# Editing a minibinder against a Nocardia GntR family regulator

Target, a GntR family transcriptional regulator from Nocardia: MPEIDEVLPKYLRISEYLRDRIERGELAPGAEVPSERELAAQWQVARPTAAKALNTLRQQGIVESRRGSGTYVADRPGAPVLREQVPRYGSAYAEDESVTVLAAALVTAPAPVAEALTLPSGSAVIMRKRLTDNGSGGAELATSWFDGALAAAAPLLLRTERLPGGTLRYLESVTGLRVAYLRDRVGARLATADERRGLGLARPAAVLVCQLTLHAADDAVLQLDEIVHPPARWLFQQEWWS

Starting binder, 72 residues in three helices: VSMEEVERLAREVKKKGLELLNRPDRTEKDERFALDSIRAAAITVYLVAMANTQEAREQGKEILEELIEELS

Predicted complex (target, then binder):
Amino acid sequence: MPEIDEVLPKYLRISEYLRDRIERGELAPGAEVPSERELAAQWQVARPTAAKALNTLRQQGIVESRRGSGTYVADRPGAPVLREQVPRYGSAYAEDESVTVLAAALVTAPAPVAEALTLPSGSAVIMRKRLTDNGSGGAELATSWFDGALAAAAPLLLRTERLPGGTLRYLESVTGLRVAYLRDRVGARLATADERRGLGLARPAAVLVCQLTLHAADDAVLQLDEIVHPPARWLFQQEWWS
Amino acid sequence: VSMEEVERLAREVKKKGLELLNRPDRTEKDERFALDSIRAAAITVYLVAMANTQEAREQGKEILEELIEELS
């Protein structure tokens, strides 16, 4: 029979190797761990495989990335790492990140969308759905919703090309309205069938959802954004005995 | 670190993000960065509240302070 180590994916073997060294104290808190390139060479694997090994350790709180410097042993290995649970931010936004507009269409508003946009039930709305792949295997599904009455004045919202200058600049140019304030909501729920397909998730899957409503000074709702984050980002790990 | 401090920092991120969204010279990347930062702040508050530990509040504070710096 093959041994358990021989059936493990190579990225798990790499992550276990590094974890063991960290636990033995060969790599102290704050020490730099080998880079993706170095691990790929050492283990004779593709760089994505080595990246996945480091991501495994990062999600477990054993290592952490530092801006512009590489990956280091965490100060408290095994503690939850909120940074990996929060969407990417800052000027270090990954250059291998891509945004694909999956759909741009006039549709009948789902009831929660009509309510959020302060529109009558059954109103037409513009839907723009995007997939953001933020490198290292992360992905987010974003949907932006607009009053369907904007279709005539703002026809670019119905096209799948990215809007030059950004969506809010385009809206300002056609409506004269600027964002004056936002409201946000964050929650967790089960993924819909469409979200599972778009994010490549097996059933059942929970997702983290952030909703923003962007308002003009006269309280008009300029757009509703819904960002869906997949469950690959662990917040806590606990062990229980029966 | 108190939850009130985390919430205050998150409001500062959102304020600076909104200011960036209204700058005349903003690029498409600036607009995306502002919205991403606002969402990151909202998610940070949610996750810190769910974890409800001093360690999570310290990490949340660090994240929010970095966002404020990047938006400045």
């Amino acid at each position: 029979m093959p041994e358990i180590d021989e059936v493990l994916p190579k990225y798990l073997r790499i992550s276990e190797y590094l974890r063991d060294r960290i636990e033995r104290g060969e790599l102290a808190p704050g020490a730099e761990v080998p880079s993706e390139r170095e691990l790929a060479a050492q283990w004779q694997v593709a760089r994505p495989t080595a990246a996945k090994a480091l991501n495994t350790l990062r999600q477990q709180g054993i290592v952490e990335s530092r801006r512009g410097s590489g990956t280091y042993v965490a100060d408290r290995p095994g503690a939850p790492v909120l940074r990996e649970q929060v969407p990417r931010y800052g000027s270090a936004y990954a250059e291998d990140e891509s945004v694909t507009v999956l759909a741009a269409a006039l549709v009948t508003a789902p009831a929660p969308v009509a309510e959020a946009l302060t529109l009558p039930s059954g109103s037409a709305v513009i839907m723009r759905k995007r997939l953001t792949d933020n490198g290292s295997g992360g992905a987010e599904l974003a949907t932006s919703w607009f009053d369907g009455a904007l279709a005539a004045a703002a026809p670019l919202l119905l096209r799948t090309e990215r809007l030059p200058g950004g969506t809010l600049r385009y809206l300002e140019s056609v409506t004269g309205l600027r964002v004056a304030y936002l409201r946000d909501r964050v929650g967790a729920r089960l993924a819909t069938a469409d979200e599972r397909r778009g994010l490549g998730l097996a059933r059942p899957a929970a997702v983290l959802v952030c909703q923003l409503t962007l308002h003009a000074a006269d309280d008009a709702v300029l757009q509703l954004d819904e960002i869906v984050h997949p469950p690959a980002r662990w917040l806590f790990q606990q062990e229980w005995w029966s | 670190v108190s939850m009130e401090e985390v919430e205050r920092l998150a409001r500062e991120v959102k304020k600076k993000g909104l200011e960036l969204l209204n700058r005349p010279d903003r690029t498409e990347k600036d607009e995306r960065f502002a919205l991403d930062s606002i969402r990151a702040a909202a998610i940070t508050v949610y996750l810190v509240a769910m974890a409800n530990t001093q360690e999570a509040r310290e990490q949340g504070k660090e994240i929010l302070e970095e966002l404020i710096e990047e938006l400045s």

The site centers on target strands bearing Leu182, Val186, Leu208, Cys210, Leu212 and Ile227, a largely nonpolar surface covered by binder helix 2. On one flank, binder helix 1, the following loop and the start of helix 2 meet the target stretch from Arg162 to Ala180. On the other, helix 3 lies along target Pro80 to Ser91.

All structures and binding effects here are computed, not measured, and may be mistaken. Each mutant is made from the best design so far, called the current lead, and is compared with it.

1. Summary for M50I: a neutral change in predicted binding. Binder Met50, on helix 2, only grazes target Leu235, and isoleucine makes similarly faint contact with target Phe236. The position seems too peripheral for an exchange between these nonpolar side chains to matter. The starting design remains the current lead.

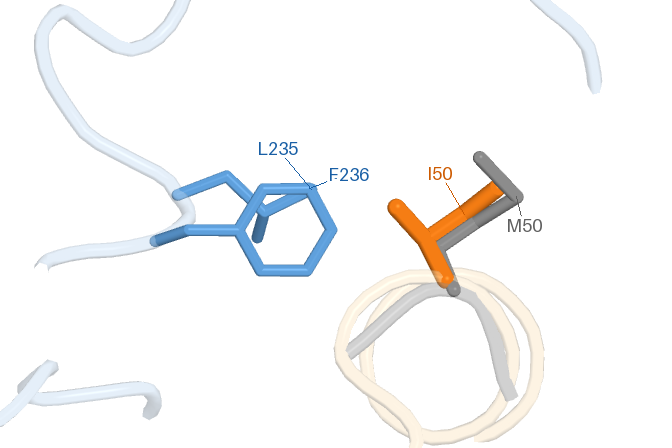
M50I near target Leu235 and Phe236, with the old side chain gray, the new one orange and target residues blue. Dashes in these pictures mark polar contacts in a single prediction; some don't hold up in repeat predictions, and the text doesn't count them.

2. R32N against the target: essentially no predicted effect. Binder Arg32, on helix 2, forms a salt bridge with target Glu97 and a hydrogen bond with target Thr132. The shorter asparagine gives up both and merely brushes target Tyr93. Such polar pairings may be worth little when water can take their place. Arg32 stays.

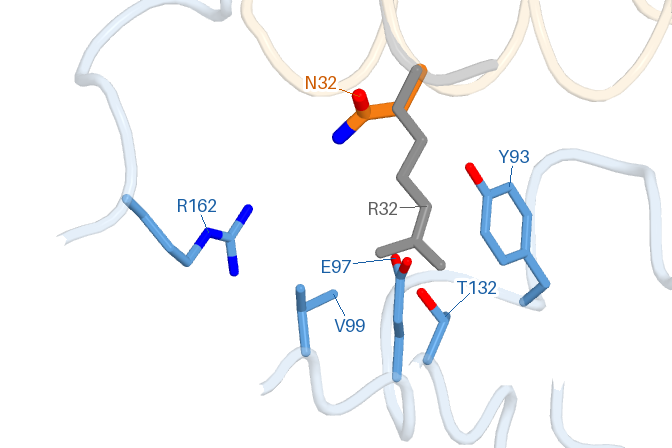
R32N with target Tyr93, Glu97, Val99, Thr132 and Arg162.

3. For L21F/F33K, the predicted effect on binding is unfavorable. In the current lead, Leu21 of helix 1 rests against target Leu168, and Phe33 of helix 2 against target Gly90. The mutant cannot be placed reliably on the target, so its contacts are unknown. Crowding from the new ring or loss of the old one could be responsible. Neither edit is kept.

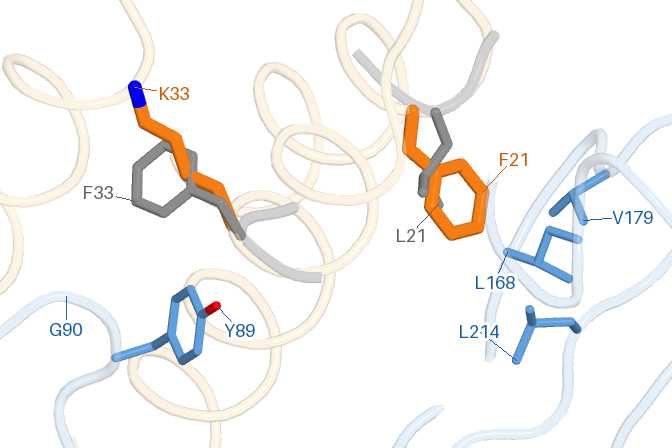
L21F/F33K with target Tyr89, Gly90, Leu168, Val179 and Leu214.

4. F33H amounts to a neutral change in the prediction. Histidine lies against target Gly90 as phenylalanine does. Glycine leaves its backbone open to a flat ring, which may be why a smaller, more polar ring serves about as well. The current lead keeps Phe33.

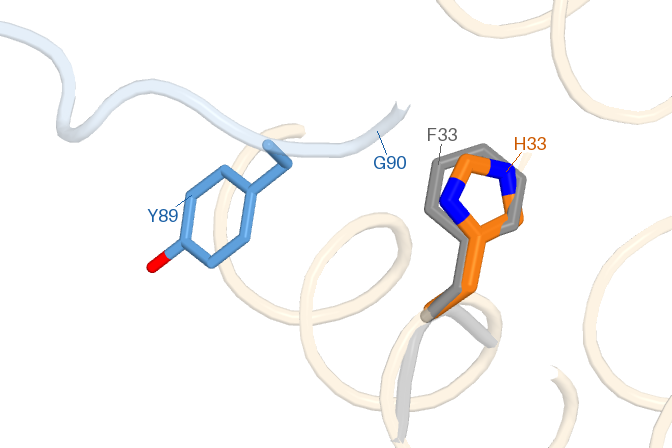
F33H beside target Tyr89 and Gly90.

5. E70L at this interface: no clear effect on computed binding. Binder Glu70, near the end of helix 3, touches target Gly90 and hydrogen-bonds to both the backbone and side chain of target Ser91. Leucine leans on target Tyr89 instead, while binder Lys29 gains contact with target Tyr93. The new packing may offset the lost hydrogen bonds, and the edit is not adopted.

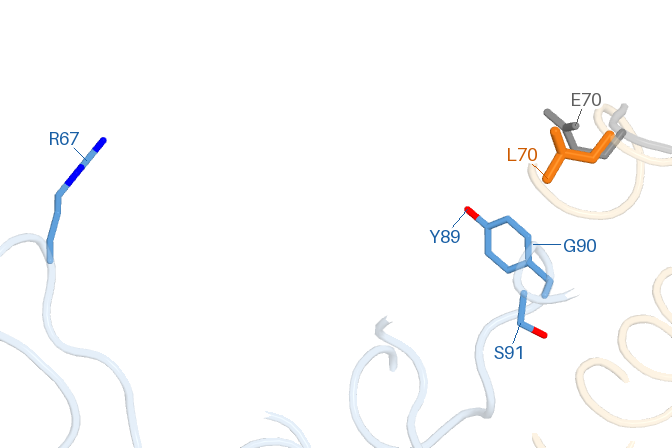
E70L with target Arg67, Tyr89, Gly90 and Ser91.

6. For L18Y/E31W, the expected effect on binding is strongly unfavorable. Binder Leu18, on helix 1, sits against target Val179 and Ala180. Binder Glu31, early in helix 2, hydrogen-bonds to the backbone of target Thr167 and Leu168, at the start of a helix, where free amide groups suit a carboxylate. Tryptophan cannot play that role, and both edits add bulk. With no dependable model of the mutant complex, however, the blame cannot be divided. Both are dropped.

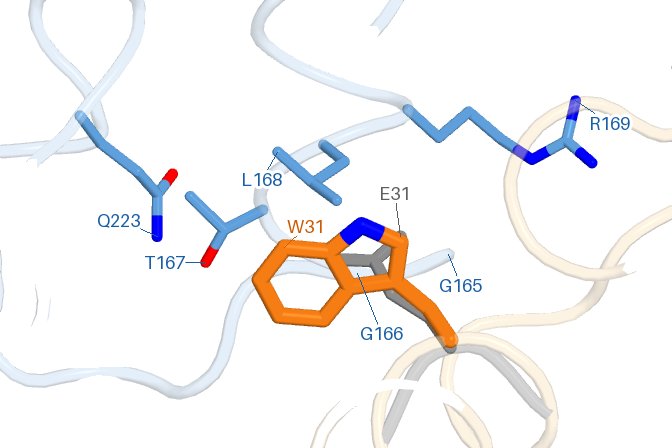
E31W laid onto the earlier design's pose, with target Gly165 to Arg169 and Gln223.

7. Summary for R26F: a predicted improvement. Arg26, in the binder's first loop, forms a salt bridge with target Glu172, but it also brings positive charge close to target Arg169 and Arg178. Phenylalanine preserves the packing and backbone hydrogen bond with Arg169 while removing that charge. Relief of repulsion plausibly outweighs the lost salt bridge. This mutant becomes the current lead.

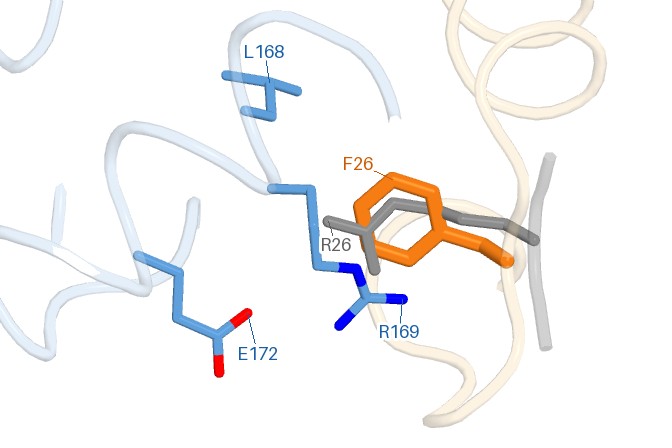
R26F with target Leu168, Arg169 and Glu172.

8. V48F against the target: unfavorable in the prediction. Binder Val48, on helix 2, contacts target Leu82, and with phenylalanine there the binder has no trustworthy placement. The ring may be too large for the space or may disturb the binder's own helices, but there are no mutant contacts to settle the matter. Val48 stays.

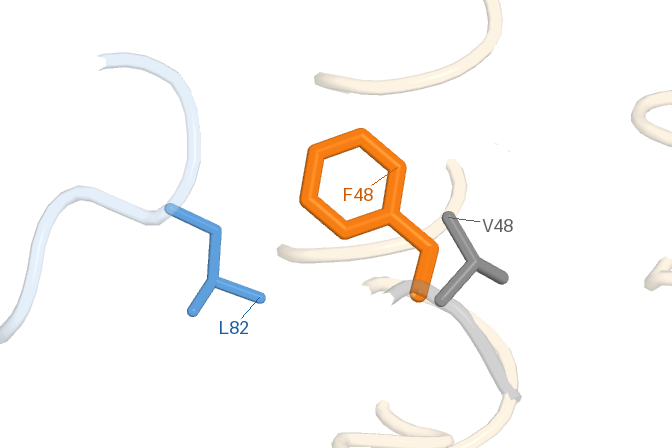
V48F beside target Leu82.

9. The modelled effect of R39V/L47V on binding is unfavorable. Both edits shorten side chains on helix 2. Like Arg39, binder Val39 meets target Cys210 and Ile227, and it adds Leu212. Binder Val47 keeps target Leu82 but trades Gln85 for Leu235. Elsewhere, binder Ile43 loses target Cys210, and binder Glu55 loses its salt bridge to target Arg76. Valine's short reach and weaker preference for helices might shift how the binder sits. Neither edit is kept.

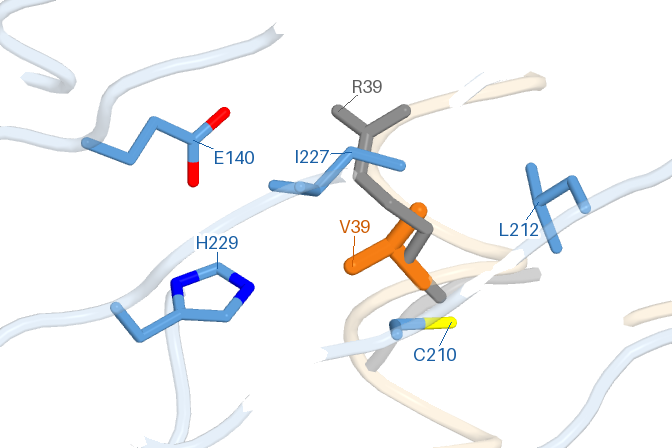
R39V with target Glu140, Cys210, Leu212, Ile227 and His229.

10. A51Y comes out as an improvement in predicted binding. Binder Ala51, at the end of helix 2, contacts target Phe236. Tyrosine instead spreads across target Pro80, Leu82 and Gln85, and hydrogen-bonds to Gln85. A broad ring with a polar tip appears well suited to this mixed patch. The current lead now carries R26F/A51Y.

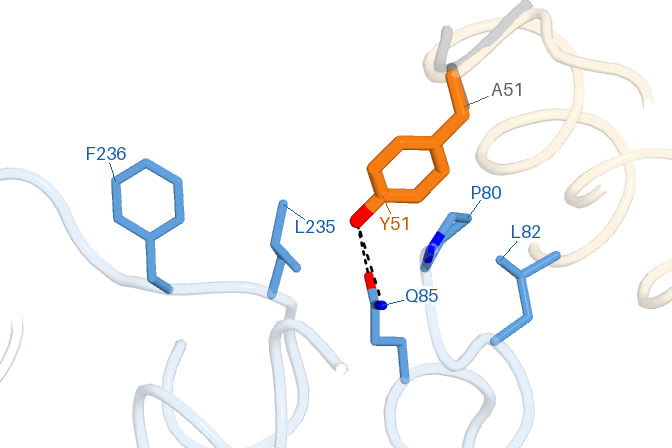
A51Y with target Pro80, Leu82, Gln85, Leu235 and Phe236.

11. R23S at this interface: no appreciable predicted effect. Binder Arg23, in the first loop, hydrogen-bonds to target Arg178 through its backbone, whereas serine only skims target Arg169 and Arg178. Removing a positive charge from this loop is therefore not always helpful, perhaps because this side chain lies clear of the target's arginines. The current lead is unchanged.

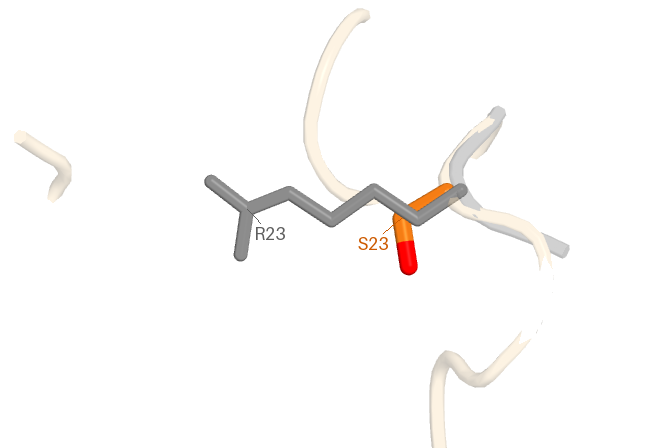
R23S, with no target residue near enough to be drawn.

12. For E31N, the computed effect on binding is unfavorable. Asparagine still touches target Leu168, but it loses the contact with target Gly166 and the hydrogen bonds to the backbone of target Thr167 and Leu168. This single edit suggests that the site needs glutamate's reach, its charge or both, in keeping with the result for L18Y/E31W. Binder Glu31 stays.

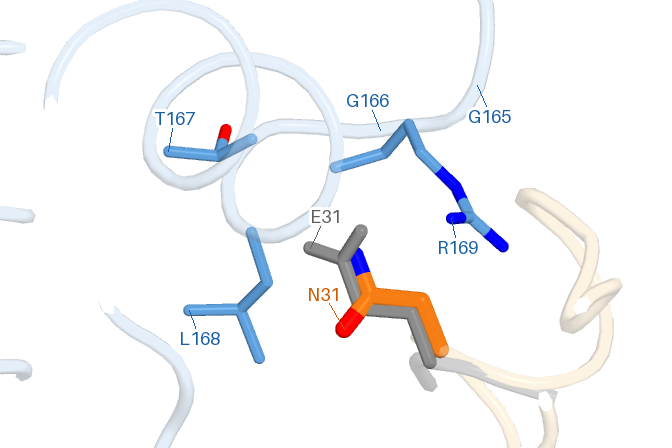
E31N with target Gly165, Gly166, Thr167, Leu168 and Arg169.

13. Summary for L35K: a predicted setback. Binder Leu35, on helix 2, sits loosely among target Leu168, Leu182, Leu212 and Leu214. Lysine presses against Leu168 and forms a salt bridge with target Asp225, while binder Glu31 loses contact with target Gly166. Stripping water from a charge in such oily surroundings probably costs more than the salt bridge returns. The edit is dropped.

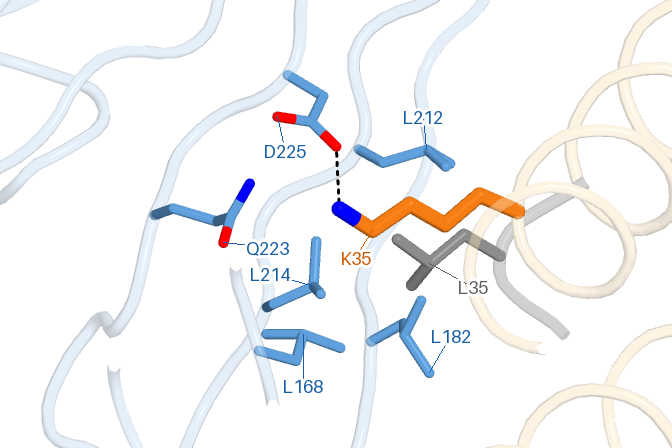
L35K with target Leu168, Leu182, Leu212, Leu214, Gln223 and Asp225.

14. E28L against the target: no real change in expected binding. Binder Glu28, at the start of helix 2, forms a salt bridge with target Arg162 and lies on target Gly165 and Gly166. Leucine makes only glancing contact with that loop. The contacts do not explain why the loss costs so little. Glu28 stays.

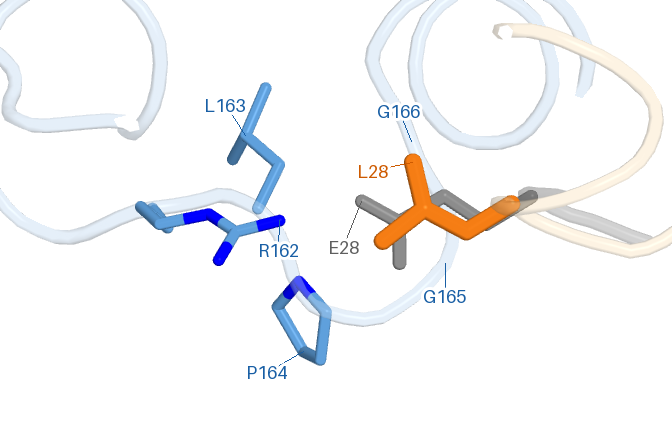
E28L beside target Arg162 to Gly166.

15. The predicted effect of T44M on binding is unfavorable. Binder Thr44, on helix 2, hardly reaches target Val86. Methionine settles against both Val86 and Leu82 of the target, but binder Tyr51 loses its packing against target Gln85. The longer side chain may gain its contacts at the expense of a more useful neighbor, and it is not carried forward.

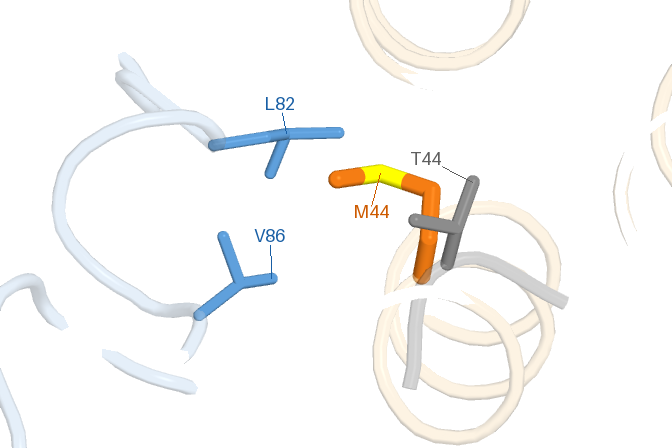
T44M with target Leu82 and Val86.

16. A40S/A49K adds up to a predicted improvement. Both positions are on helix 2. Binder Ala40 lightly touches target Val86, Pro87 and Tyr89, whereas serine hydrogen-bonds to the backbone of Pro87 with little added bulk. Binder position 49 has no consistent target contact as either alanine or lysine. The new hydrogen bond is a plausible cause, but neither edit is tested alone, and lysine could act through the binder's charge or stability. Both join the current lead.

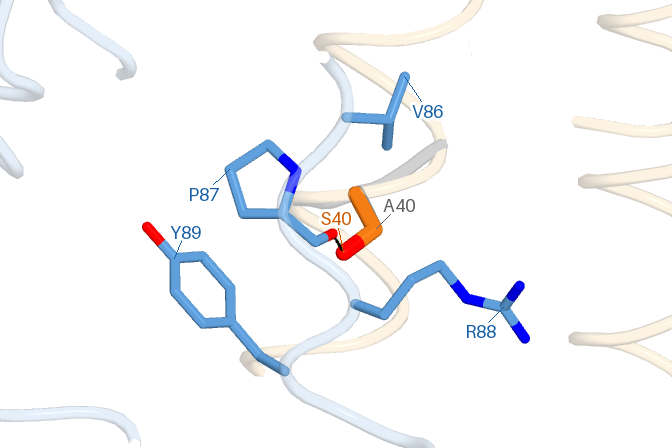
A40S with target Val86, Pro87, Arg88 and Tyr89.

17. E28W/A56L against the target: unfavorable as modelled. Binder Trp28 keeps contact with target Gly165 but loses Gly166 and the salt bridge to Arg162. On helix 3, where Ala56 only grazes target Leu82, leucine engages target Leu82 and Leu235. Binder Tyr51 also picks up Leu235, giving up target Pro80, Leu82 and its hydrogen bond to Gln85. Since E28L is tolerated, competition between binder Leu56 and Tyr51 is a reasonable guess, though tryptophan's bulk could also matter. Neither edit is kept.

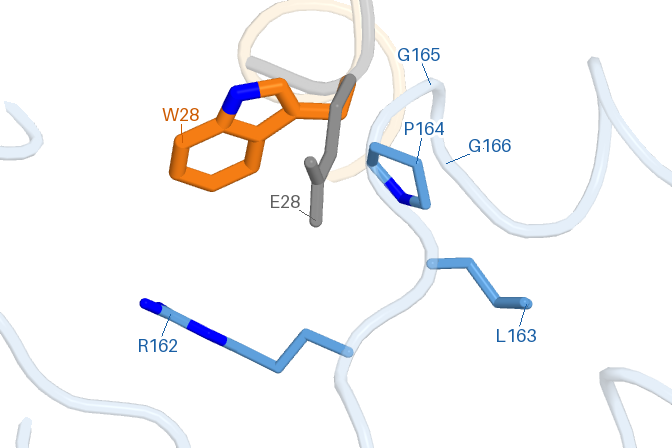
E28W beside target Arg162 to Gly166.

The best design overall is mutant 16, which carries R26F/A40S/A49K/A51Y. It is predicted to bind far better than the starting design, and its interface is modelled with confidence.

Final binder: VSMEEVERLAREVKKKGLELLNRPDFTEKDERFALDSIRSAAITVYLVKMYNTQEAREQGKEILEELIEELS

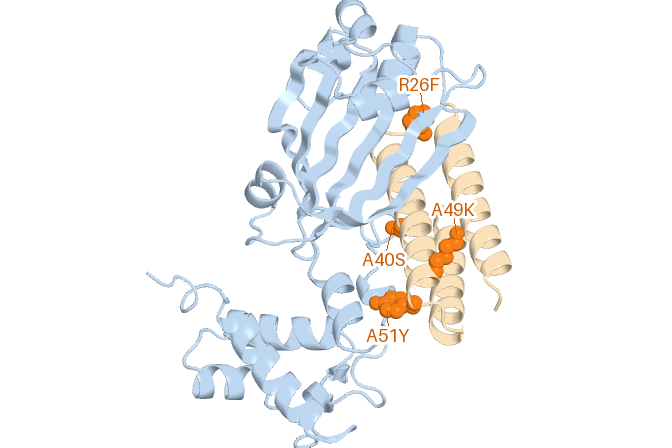
The whole final complex, with the target pale blue, the binder pale orange and side chains that differ from the start as orange spheres.

The predictions favor a binder that covers the target's central strands with largely nonpolar packing. In the final model, binder Leu18, Ile38, Ile43, Tyr46 and the long side chain of Arg39 provide this, while Leu47 meets target Leu82. Salt bridges border the packing, joining binder Lys14 to target Asp184 and the glutamates of helix 3 to target Arg76, Arg83 and Arg88. Most of these positions are supported by modelled contacts alone.

The edits say more about the flanks. Near target Arg169, the predictions favor an uncharged ring over arginine at binder position 26, along with glutamate at 31 to meet the backbone of target Thr167 and Leu168. On the other side, they favor tyrosine at binder position 51, against target Pro80, Leu82 and Gln85. They also favor a small hydrogen bond donor, serine, at binder position 40, at least together with lysine at 49. Binder positions 23, 28, 32, 33, 50 and 70 each tolerate the single replacement tried, even where a salt bridge is lost.

The predictions argue against lysine among the leucines around binder position 35, against shortening 39 and 47 together to valine, and against the bulkier side chains tried at 44 and 48, close to target Leu82. The pairs L21F/F33K, L18Y/E31W and E28W/A56L are also disfavored. A new contact appears most useful when it leaves those of binder Glu31 and Tyr51 intact.